# Fitting a minibinder to a Pseudomonas antitoxin domain

A protein surface that mixes hydrocarbon with charge poses two problems at once. A binder must cover the nonpolar side chains closely enough to displace water, yet leave the neighboring polar groups either solvated or suitably paired. The target here, the antitoxin Xre/MbcA/ParS-like toxin-binding domain-containing protein from Pseudomonas, presented such a surface, built mostly from helices.

Target sequence: MPSAKVPRLTGLKKLEGKPLELLLRGQDTGDDPMLILRCTSEGFELLDVVNMIATSELYQQGEMVKRITGKSVRTVRRLLKEGASVRLDTPQSVIAYQYAAALELAIEVFGRQAKAESWLEQRATYFYGYVPLDLVGHALGFRMVEEYLNQIKYGVYQ

Starting minibinder, 66 residues: MSRDEFYSNYYSYYNLYEFLQAIMQSPRYNRKFTPEERAEVEERLREVERILRELAEEGEDDDDDD

A model of the two together, with the target as the first chain:
């Protein structure tokens, strides 16, 4: 039996369920669109993006790193080993935000990360046979996914 | 820049443009902007449009006998 405090505070699963919180280093954007815009305008550190990806078996695929950064996993690992402080530009940061936000919202809606990841990677009739994860990489597709997940969230809690 | 880098770069800015527009059009967020914040986002949209035009012109130069 884990202690009520120490194992939870060091539990890796708590961090794994919060990809957006990890990417934002604990900043709560809530419903504040200007905070989102300022964070993405400042740009995320490459290390924070890699750490966010590392919370998800689904996202650890080499294409996610390339989709966000335009670089291969090998290149990104080399840059981080060299200790380079690499900051994403605004367009890259928006894409990273979309993936992190979609994953965190899906985890919140489905209750467990494995269920959220399964949903994200399967074709969905609601999206006309598209895979939700493939939609998330586009701003309009991300909005569709976000709106769908929010409908589930608030319909369940009405 | 290479053809692959051009399309990746252009797509990234096009996505940013659509993201900014989606936030401006969202009923949840649009009414929360102050006039100053709305003007800031509109200026960012104009800047992104300029960047997209410049990228499109660079791509034409690379593919043209110009």
């Amino acid at each position: 039996m884990p202690s009520a405090k120490v194992p939870r505070l060091t539990g890796l699963k708590k961090l794994e369920g919060k990809p957006l919180e990890l990417l934002l280093r604990g900043q709560d954007t809530g419903d504040d669109p200007m905070l989102i815009l300022r964070c993405t305008s400042e740009g995320f550190e490459l290390l924070d993006v890699v750490n966010m990806i590392a919370t998800s078996e689904l996202y650890q695929q080499g294409e996610m790193v390339k989709r966000i950064t335009g670089k291969s996993v090998r290149t990104v690992r080399r840059l981080l080993k060299e200790g380079a402080s690499v900051r994403l530009d605004t367009p890259q940061s928006v894409i990273a935000y979309q993936y992190a936000a979609a994953l965190e919202l899906a985890i919140e809606v489905f209750g467990r990360q494995a269920k959220a990841e399964s949903w994200l990677e399967q074709r969905a009739t609601y999206f006309y046979g598209y895979v939700p994860l493939d939609l998330v990489g586009h701003a309009l597709g991300f909005r569709m996914v976000e709106e769908y997940l929010n409908q589930i969230k608030y319909g369940v809690y009405q | 820049m290479s053809r692959d880098e051009f399309y990746s770069n252009y797509y990234s800015y096009y996505n940013l443009y659509e993201f900014l527009q989606a936030i401006m059009q969202s009923p949840r967020y649009n009414r929360k902007f102050t006039p100053e914040e709305r003007a800031e986002v509109e200026e960012r949209l104009r800047e992104v449009e300029r960047i997209l035009r410049e990228l499109a012109e660079e791509g034409e130069d690379d593919d043209d006998d110009d």

All structures and binding outcomes described here were computed, and none was measured.

In the starting model, the binder's first helix lay across target Pro91, Val94, Tyr97 and Gln98 and reached the stretch from His138 to Arg143. Its second helix, a loop and its third helix met the target between Asp31 and Arg38. Each variant was made from the best design so far and compared with it. Substitutions always refer to the binder.

## N15S/P27W

Binder Asn15 hydrogen-bonded to target Gln98 and the Ala139 backbone, while binder Pro27 only grazed target Arg143. With serine and tryptophan in their places, predicted affinity was lower. Ser15 kept the backbone bond but lost Gln98, plausibly because it was too short, and Trp27 found no lasting partner. Either change could have contributed.

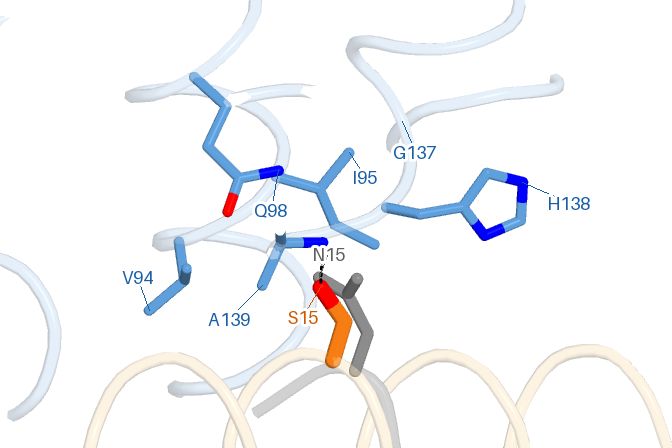
N15S near target Gln98 and Ala139, with the old side chain in gray, the new one in orange and target residues in blue. These views use one predicted model apiece and draw its polar contacts as dashes; the text goes by what most predictions agree on, which may be fewer bonds.

## N15Y/E40Q

This variant replaced Asn15 with tyrosine and neutralized binder Glu40, which formed a salt bridge with target Arg38. It underperformed badly in silico, and no reliable binding arrangement emerged. A bulky ring may have crowded the asparagine's site, and glutamine could not preserve the ion pair, but both explanations are inferences.

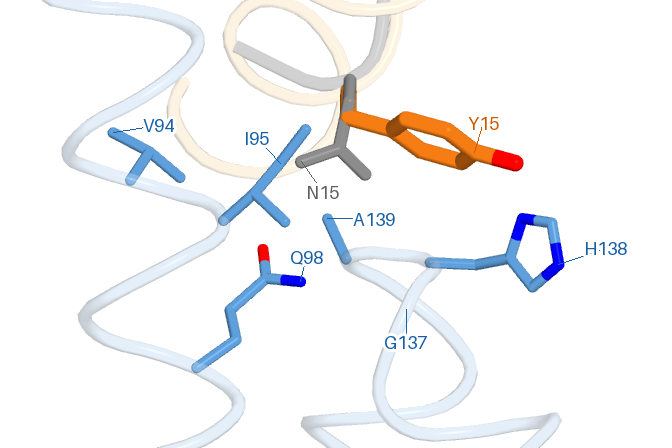
N15Y, laid onto the earlier design's pose, near target Gln98, His138 and Ala139.

## L16I/E18T

In the first helix, Leu16 rested against target Thr90 and Pro91, and Glu18 against target Leu140. Exchanging them for isoleucine and threonine was predicted to be strongly deleterious. The binder could not be placed with confidence. Both new residues branch at the β-carbon, which generally suits a helix less well and may have disturbed this one.

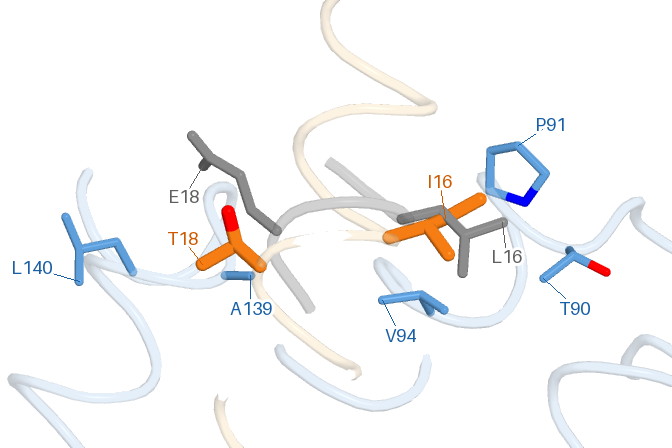
L16I/E18T beside target Thr90, Pro91 and Leu140.

## Y29I/R44H

Binder Tyr29 lay against target Asp31 and Pro33, and binder Arg44 donated a hydrogen bond to the backbone of target Leu37. Introducing isoleucine and histidine was expected to hurt. Ile29 retained only Pro33, while His44 lost the hydrogen bond and merely brushed target Ser41. The salt bridge from binder Arg28 to target Asp31 also disappeared, so the cost may have been spread over several positions.

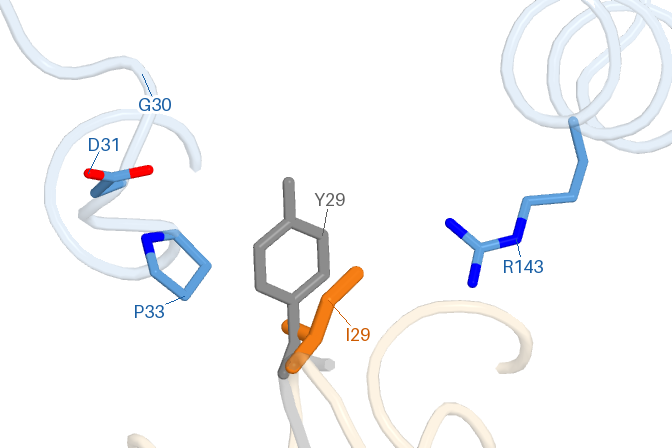
Y29I near target Asp31 and Pro33.

## N15S/E37M

Serine again replaced Asn15, the partner of target Gln98, this time alongside methionine in place of binder Glu37, which touched target Met34. Predicted affinity was far lower, with no dependable model of the complex. The drop exceeded that of N15S/P27W, suggesting that the accompanying substitution mattered, perhaps by removing a negative charge near target Arg38.

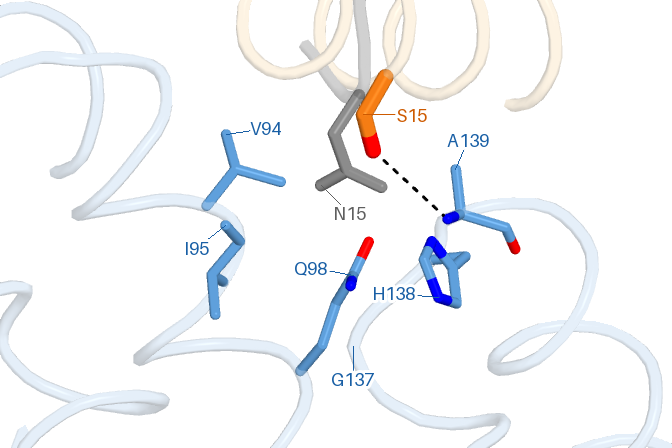
N15S among target Gln98, His138 and Ala139.

## Y13M/F19H

Binder Tyr13 touched target Pro91, and binder Phe19 sat among target Ile36, Val94, Tyr97 and Gln98. The variant carrying methionine and histidine at these positions underperformed by a wide margin in silico. Its placement was uncertain, although a polar imidazole would plausibly be a poor match for the largely nonpolar surroundings of the phenyl ring.

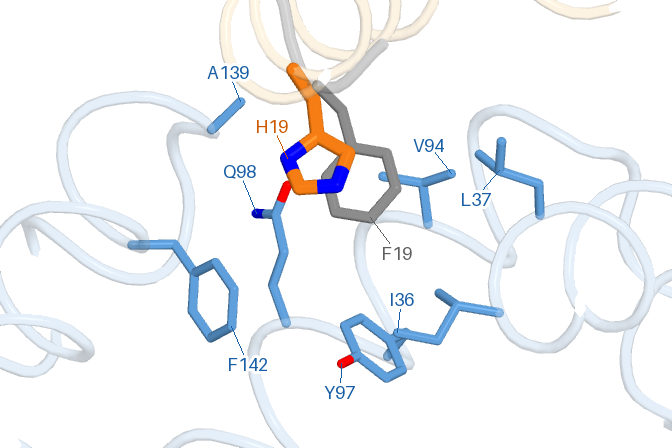
F19H, laid onto the earlier design's pose, among target Ile36, Val94, Tyr97 and Gln98.

## E37A/E40V

Two acids of the third helix became nonpolar: Glu37, which contacted target Met34, and Glu40, which paired with target Arg38. The combination was predicted to be deleterious. Ala37 still reached Met34, but Val40 made no persistent contact, and binder Lys32 lost its polar links to target Asp31. Leaving Arg38 without its salt bridge was a likely cost.

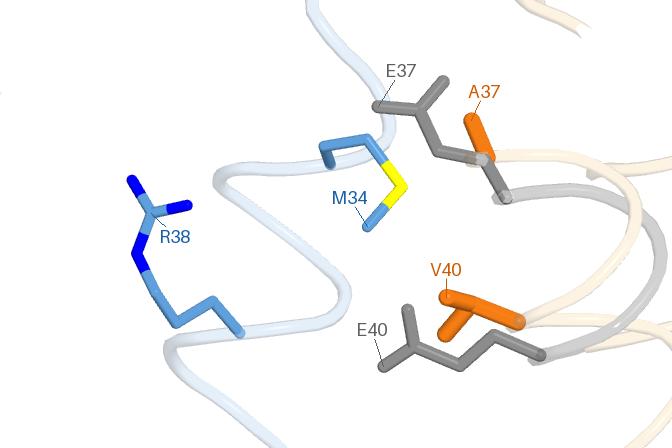
E37A/E40V opposite target Met34 and Arg38.

## F19L/E37P

Leucine replaced Phe19 in the hollow around target Val94 and Tyr97, and proline replaced Glu37 beside target Met34. Together they were expected to hurt severely. No trustworthy complex was obtained. Leucine may have filled the hollow poorly, while proline removed a charge and could have distorted the third helix.

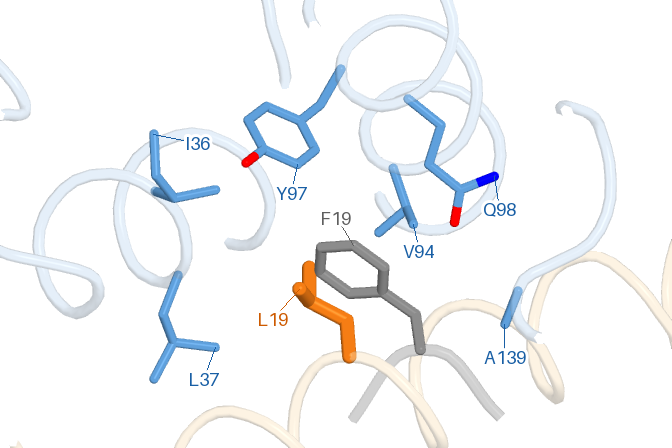
F19L near target Ile36, Val94 and Tyr97.

## F19V/R28E

Here valine took the place of Phe19 in the same hollow, and binder Arg28, the salt-bridge partner of target Asp31, became glutamate. Predicted affinity was much lower, and the binding geometry was unresolved. Valine probably left empty space, and the reversed charge may have repelled Asp31. The starting sequence remained the best design so far.

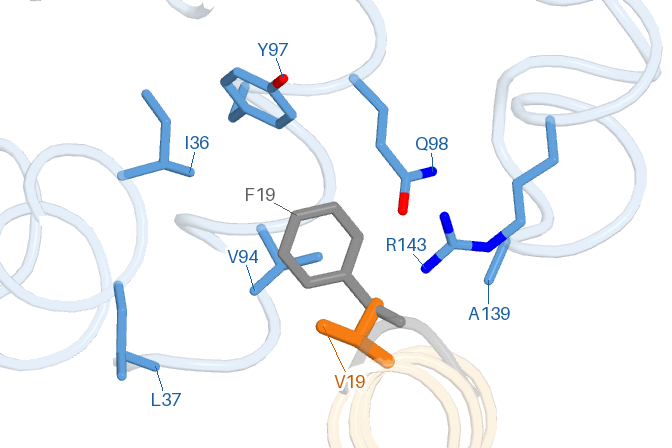
F19V surrounded by target Ile36, Val94, Tyr97 and Gln98.

## A22I/E37D

Binder Ala22 hydrogen-bonded through its backbone to target Arg143, and Glu37 leaned on target Met34. With isoleucine and aspartate at these positions, the variant outperformed the starting design in silico, and both substitutions were carried forward.

Ile22 spread over target Ala139, Leu140 and Arg143, while Asp37 kept Met34 and added a salt bridge to target Arg38. Elsewhere, binder Tyr29 and Arg44 gained hydrogen bonds to target Glu146 and Ser41, respectively, although several links to target Asp31 were lost. Extra nonpolar burial and better charge pairing probably outweighed those losses, but their shares could not be separated.

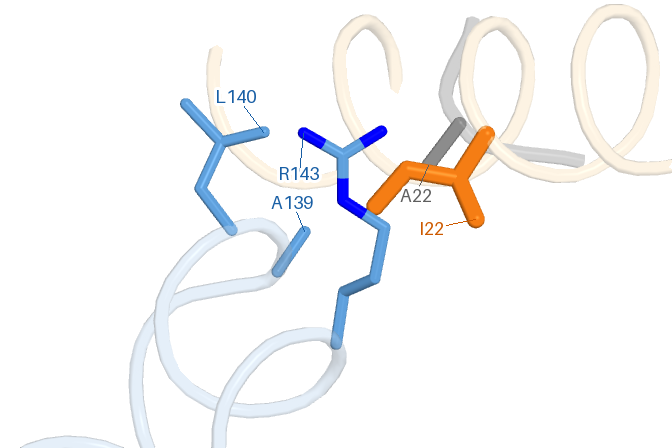
A22I against target Ala139, Leu140 and Arg143.

## Y13F/E18Q

These substitutions removed the hydroxyl of Tyr13, next to target Pro91, and the charge of Glu18, next to target Leu140. They were predicted to be neutral and were not kept. Phe13 still met Pro91, whereas Gln18 only skimmed target Ala139 and Leu140. Neither the hydroxyl nor the charge appeared essential.

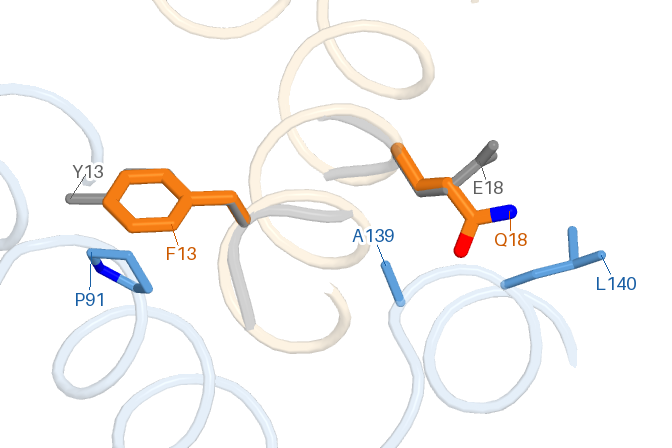
Y13F/E18Q with target Pro91, Ala139 and Leu140.

## E18Q/F19M

In the best design so far, Glu18 touched target Leu140, and Phe19 contacted target Val94 and Tyr97. Glutamine and methionine left predicted affinity about the same, so neither was adopted. Gln18 stayed on Leu140, and Met19 reached target Val94, Gln98, Ala139 and Phe142. A long, flexible nonpolar chain may fit where histidine, leucine and valine fit less well, although those were tried on an earlier design and with different partners.

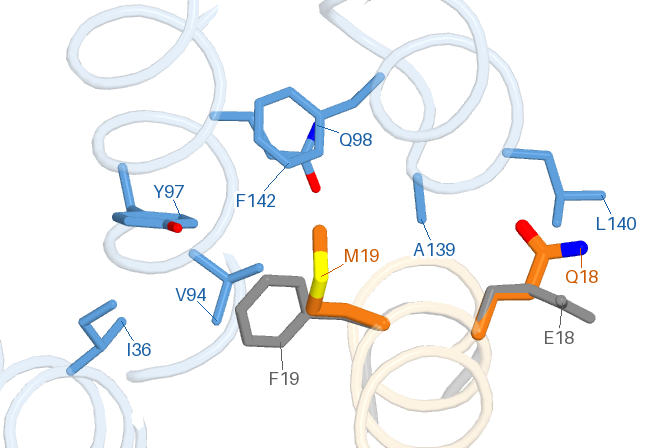
E18Q/F19M near target Val94, Gln98, Leu140 and Phe142.

## N15E/F33L

Asn15 bridged target Gln98 and Ala139, while Phe33, in the binder's loop, covered target Pro33 and Met34. Changing them to glutamate and leucine was expected neither to help nor to hurt, and the variant was set aside. Glu15 kept the bond to the Ala139 backbone and traded Gln98 for target His138, a compensation that serine had not provided. Leu33 preserved the loop's contacts, suggesting that a ring was unnecessary there.

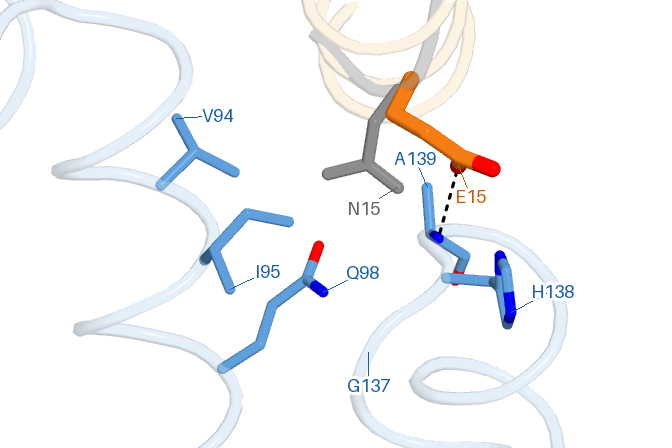
N15E beside target Gln98, His138 and Ala139.

## Y13W/D65A

Tryptophan replaced Tyr13 at target Pro91, and alanine replaced Asp65, which had no stable contact with the target. Predicted affinity was higher, making this the best design so far. Trp13 remained on Pro91, Ala65 stayed unengaged, and binder Leu20 gained contact with target Leu37. The broader indole may have covered the proline better, though an effect of removing the charge near the C-terminus could not be excluded.

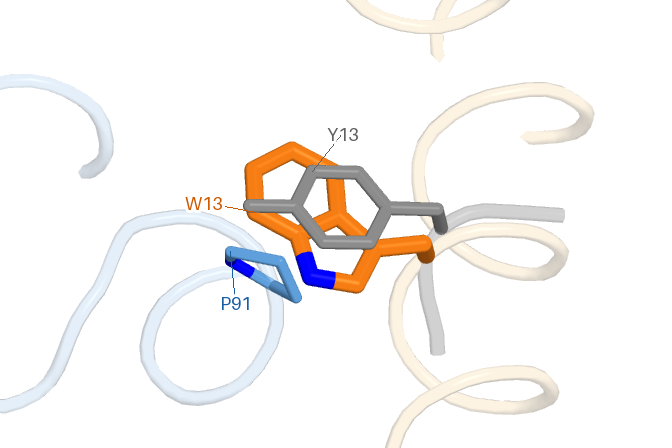
Y13W next to target Pro91.

## S8F

Ser8, early in the binder's first helix, had no regular partner on the target. Its replacement by phenylalanine was predicted to be beneficial and was retained. The ring nestled against target Ile68, Thr69, Gly70, Gln92 and Ile95, and binder Ser12 now touched target Pro91. Because this substitution was made alone, the gain could be assigned to it. The likely reason was that a large nonpolar group extended the interface onto surface beyond a serine's reach.

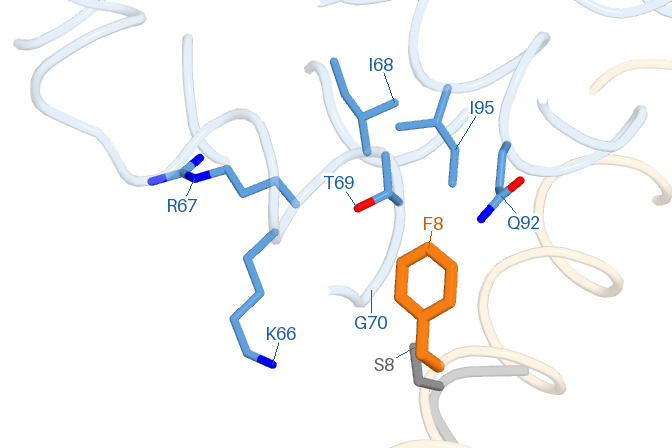
S8F among target Ile68, Thr69, Gly70, Gln92 and Ile95.

## S12A/D61E

Ser12 bordered target Pro91, whereas Asp61 lay outside the interface. With alanine and glutamate, the variant matched the best design so far in silico and was not kept. Ala12 lightly touched target Pro91 and Ile95. Binder Phe8 lost contact with Ile95 while binder Glu18 regained target Leu140, small shifts that may have offset each other.

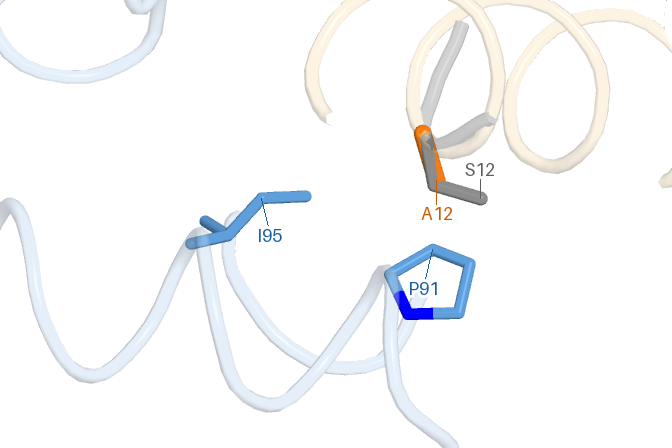
S12A near target Pro91 and Ile95.

## E42Q

Glu42, in the binder's third helix, made no sustained contact with the target. Converting it to the amide was predicted to be neutral, and glutamate stayed. Gln42 was equally uninvolved, as would be expected for a position outside the binding surface.

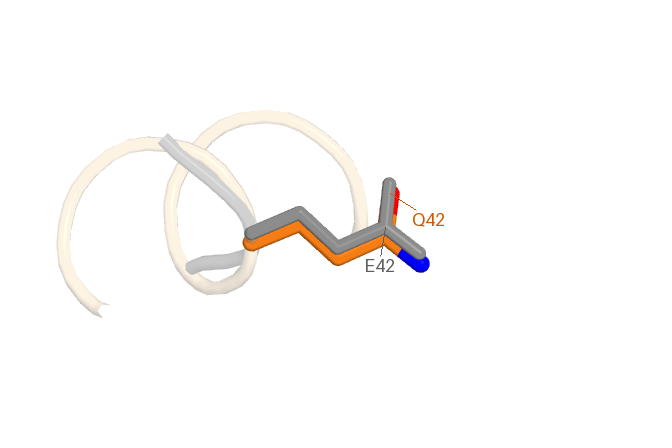
E42Q, with no target residue close enough to be drawn.

## Y10L/R44M

Binder Tyr10 had no steady partner, but Arg44 lay against target Leu37 and hydrogen-bonded to its backbone and to target Ser41. Predicted affinity scarcely changed with leucine and methionine, which were not adopted. Leu10 remained free, Met44 only grazed Ser41, and binder Arg28 lost a salt bridge to target Glu146. The contacts did not explain this tolerance, which cautions against blaming the earlier Y29I/R44H result on the lost arginine bond alone.

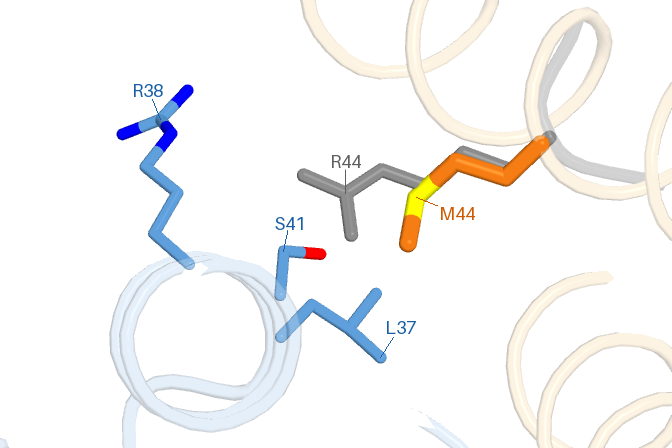
R44M beside target Leu37, Arg38 and Ser41.

## S12A/A56E

Alanine again replaced Ser12 at target Pro91, now with glutamate in place of Ala56, which did not engage the target. The pair was expected to make little difference and was left out. Ala12 kept the proline contact, Glu56 found no partner, and binder Phe8 again lost target Ile95. Both S12A variants thus suggested that the serine hydroxyl was dispensable.

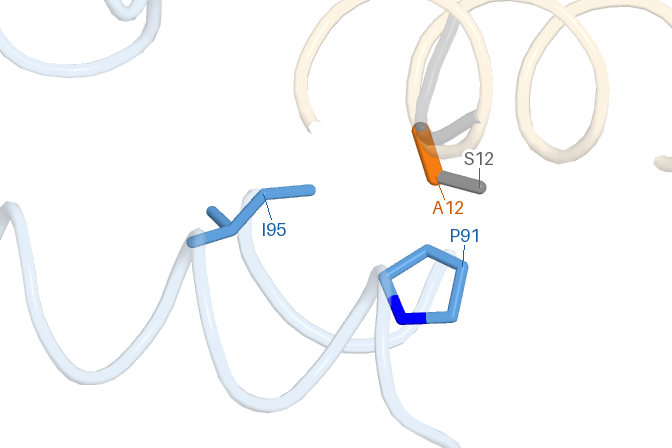
S12A alongside target Pro91 and Ile95.

## The resulting design

The best design overall carried S8F/Y13W/A22I/E37D/D65A. It far outperformed the starting design in silico, and its interface was predicted with confidence.

Final sequence: MSRDEFYFNYYSWYNLYEFLQIIMQSPRYNRKFTPEDRAEVEERLREVERILRELAEEGEDDDDAD

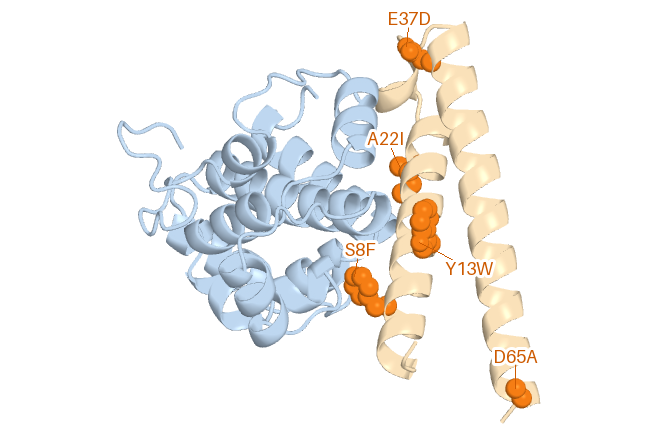
The final complex, with the target in pale blue, the binder in pale orange and the side chains that differ from the start as orange spheres.

## What this target wants from a binder

The predictions favor a first helix with a long nonpolar face. On the binder, this means phenylalanine at position 8 reaching target Ile68 and Ile95, an aromatic ring at 13 and leucine at 16 around target Pro91, and isoleucine at 22 beside target Leu140. Position 19 suits phenylalanine or methionine against target Val94. Of the adopted changes, only S8F was tested alone; tryptophan at 13 and isoleucine at 22 each improved the prediction as part of a pair.

Around that face, the models favor a hydrogen-bonding residue at binder position 15, either asparagine or glutamate, and accept serine or alanine at 12. They also favor a nonpolar residue at 33 over target Pro33 and Met34, and acids at 37 and 40 facing target Arg38. Binder positions 10, 42, 56 and 61 made little difference with the residues tried.

The predictions argue against histidine or short branched chains at 19, serine or tyrosine at 15, β-branching at 16 and 18 together, the Y29I/R44H pair, and removal of the acids near Arg38. Each of these warnings comes from paired substitutions, so it applies most firmly to the combinations examined.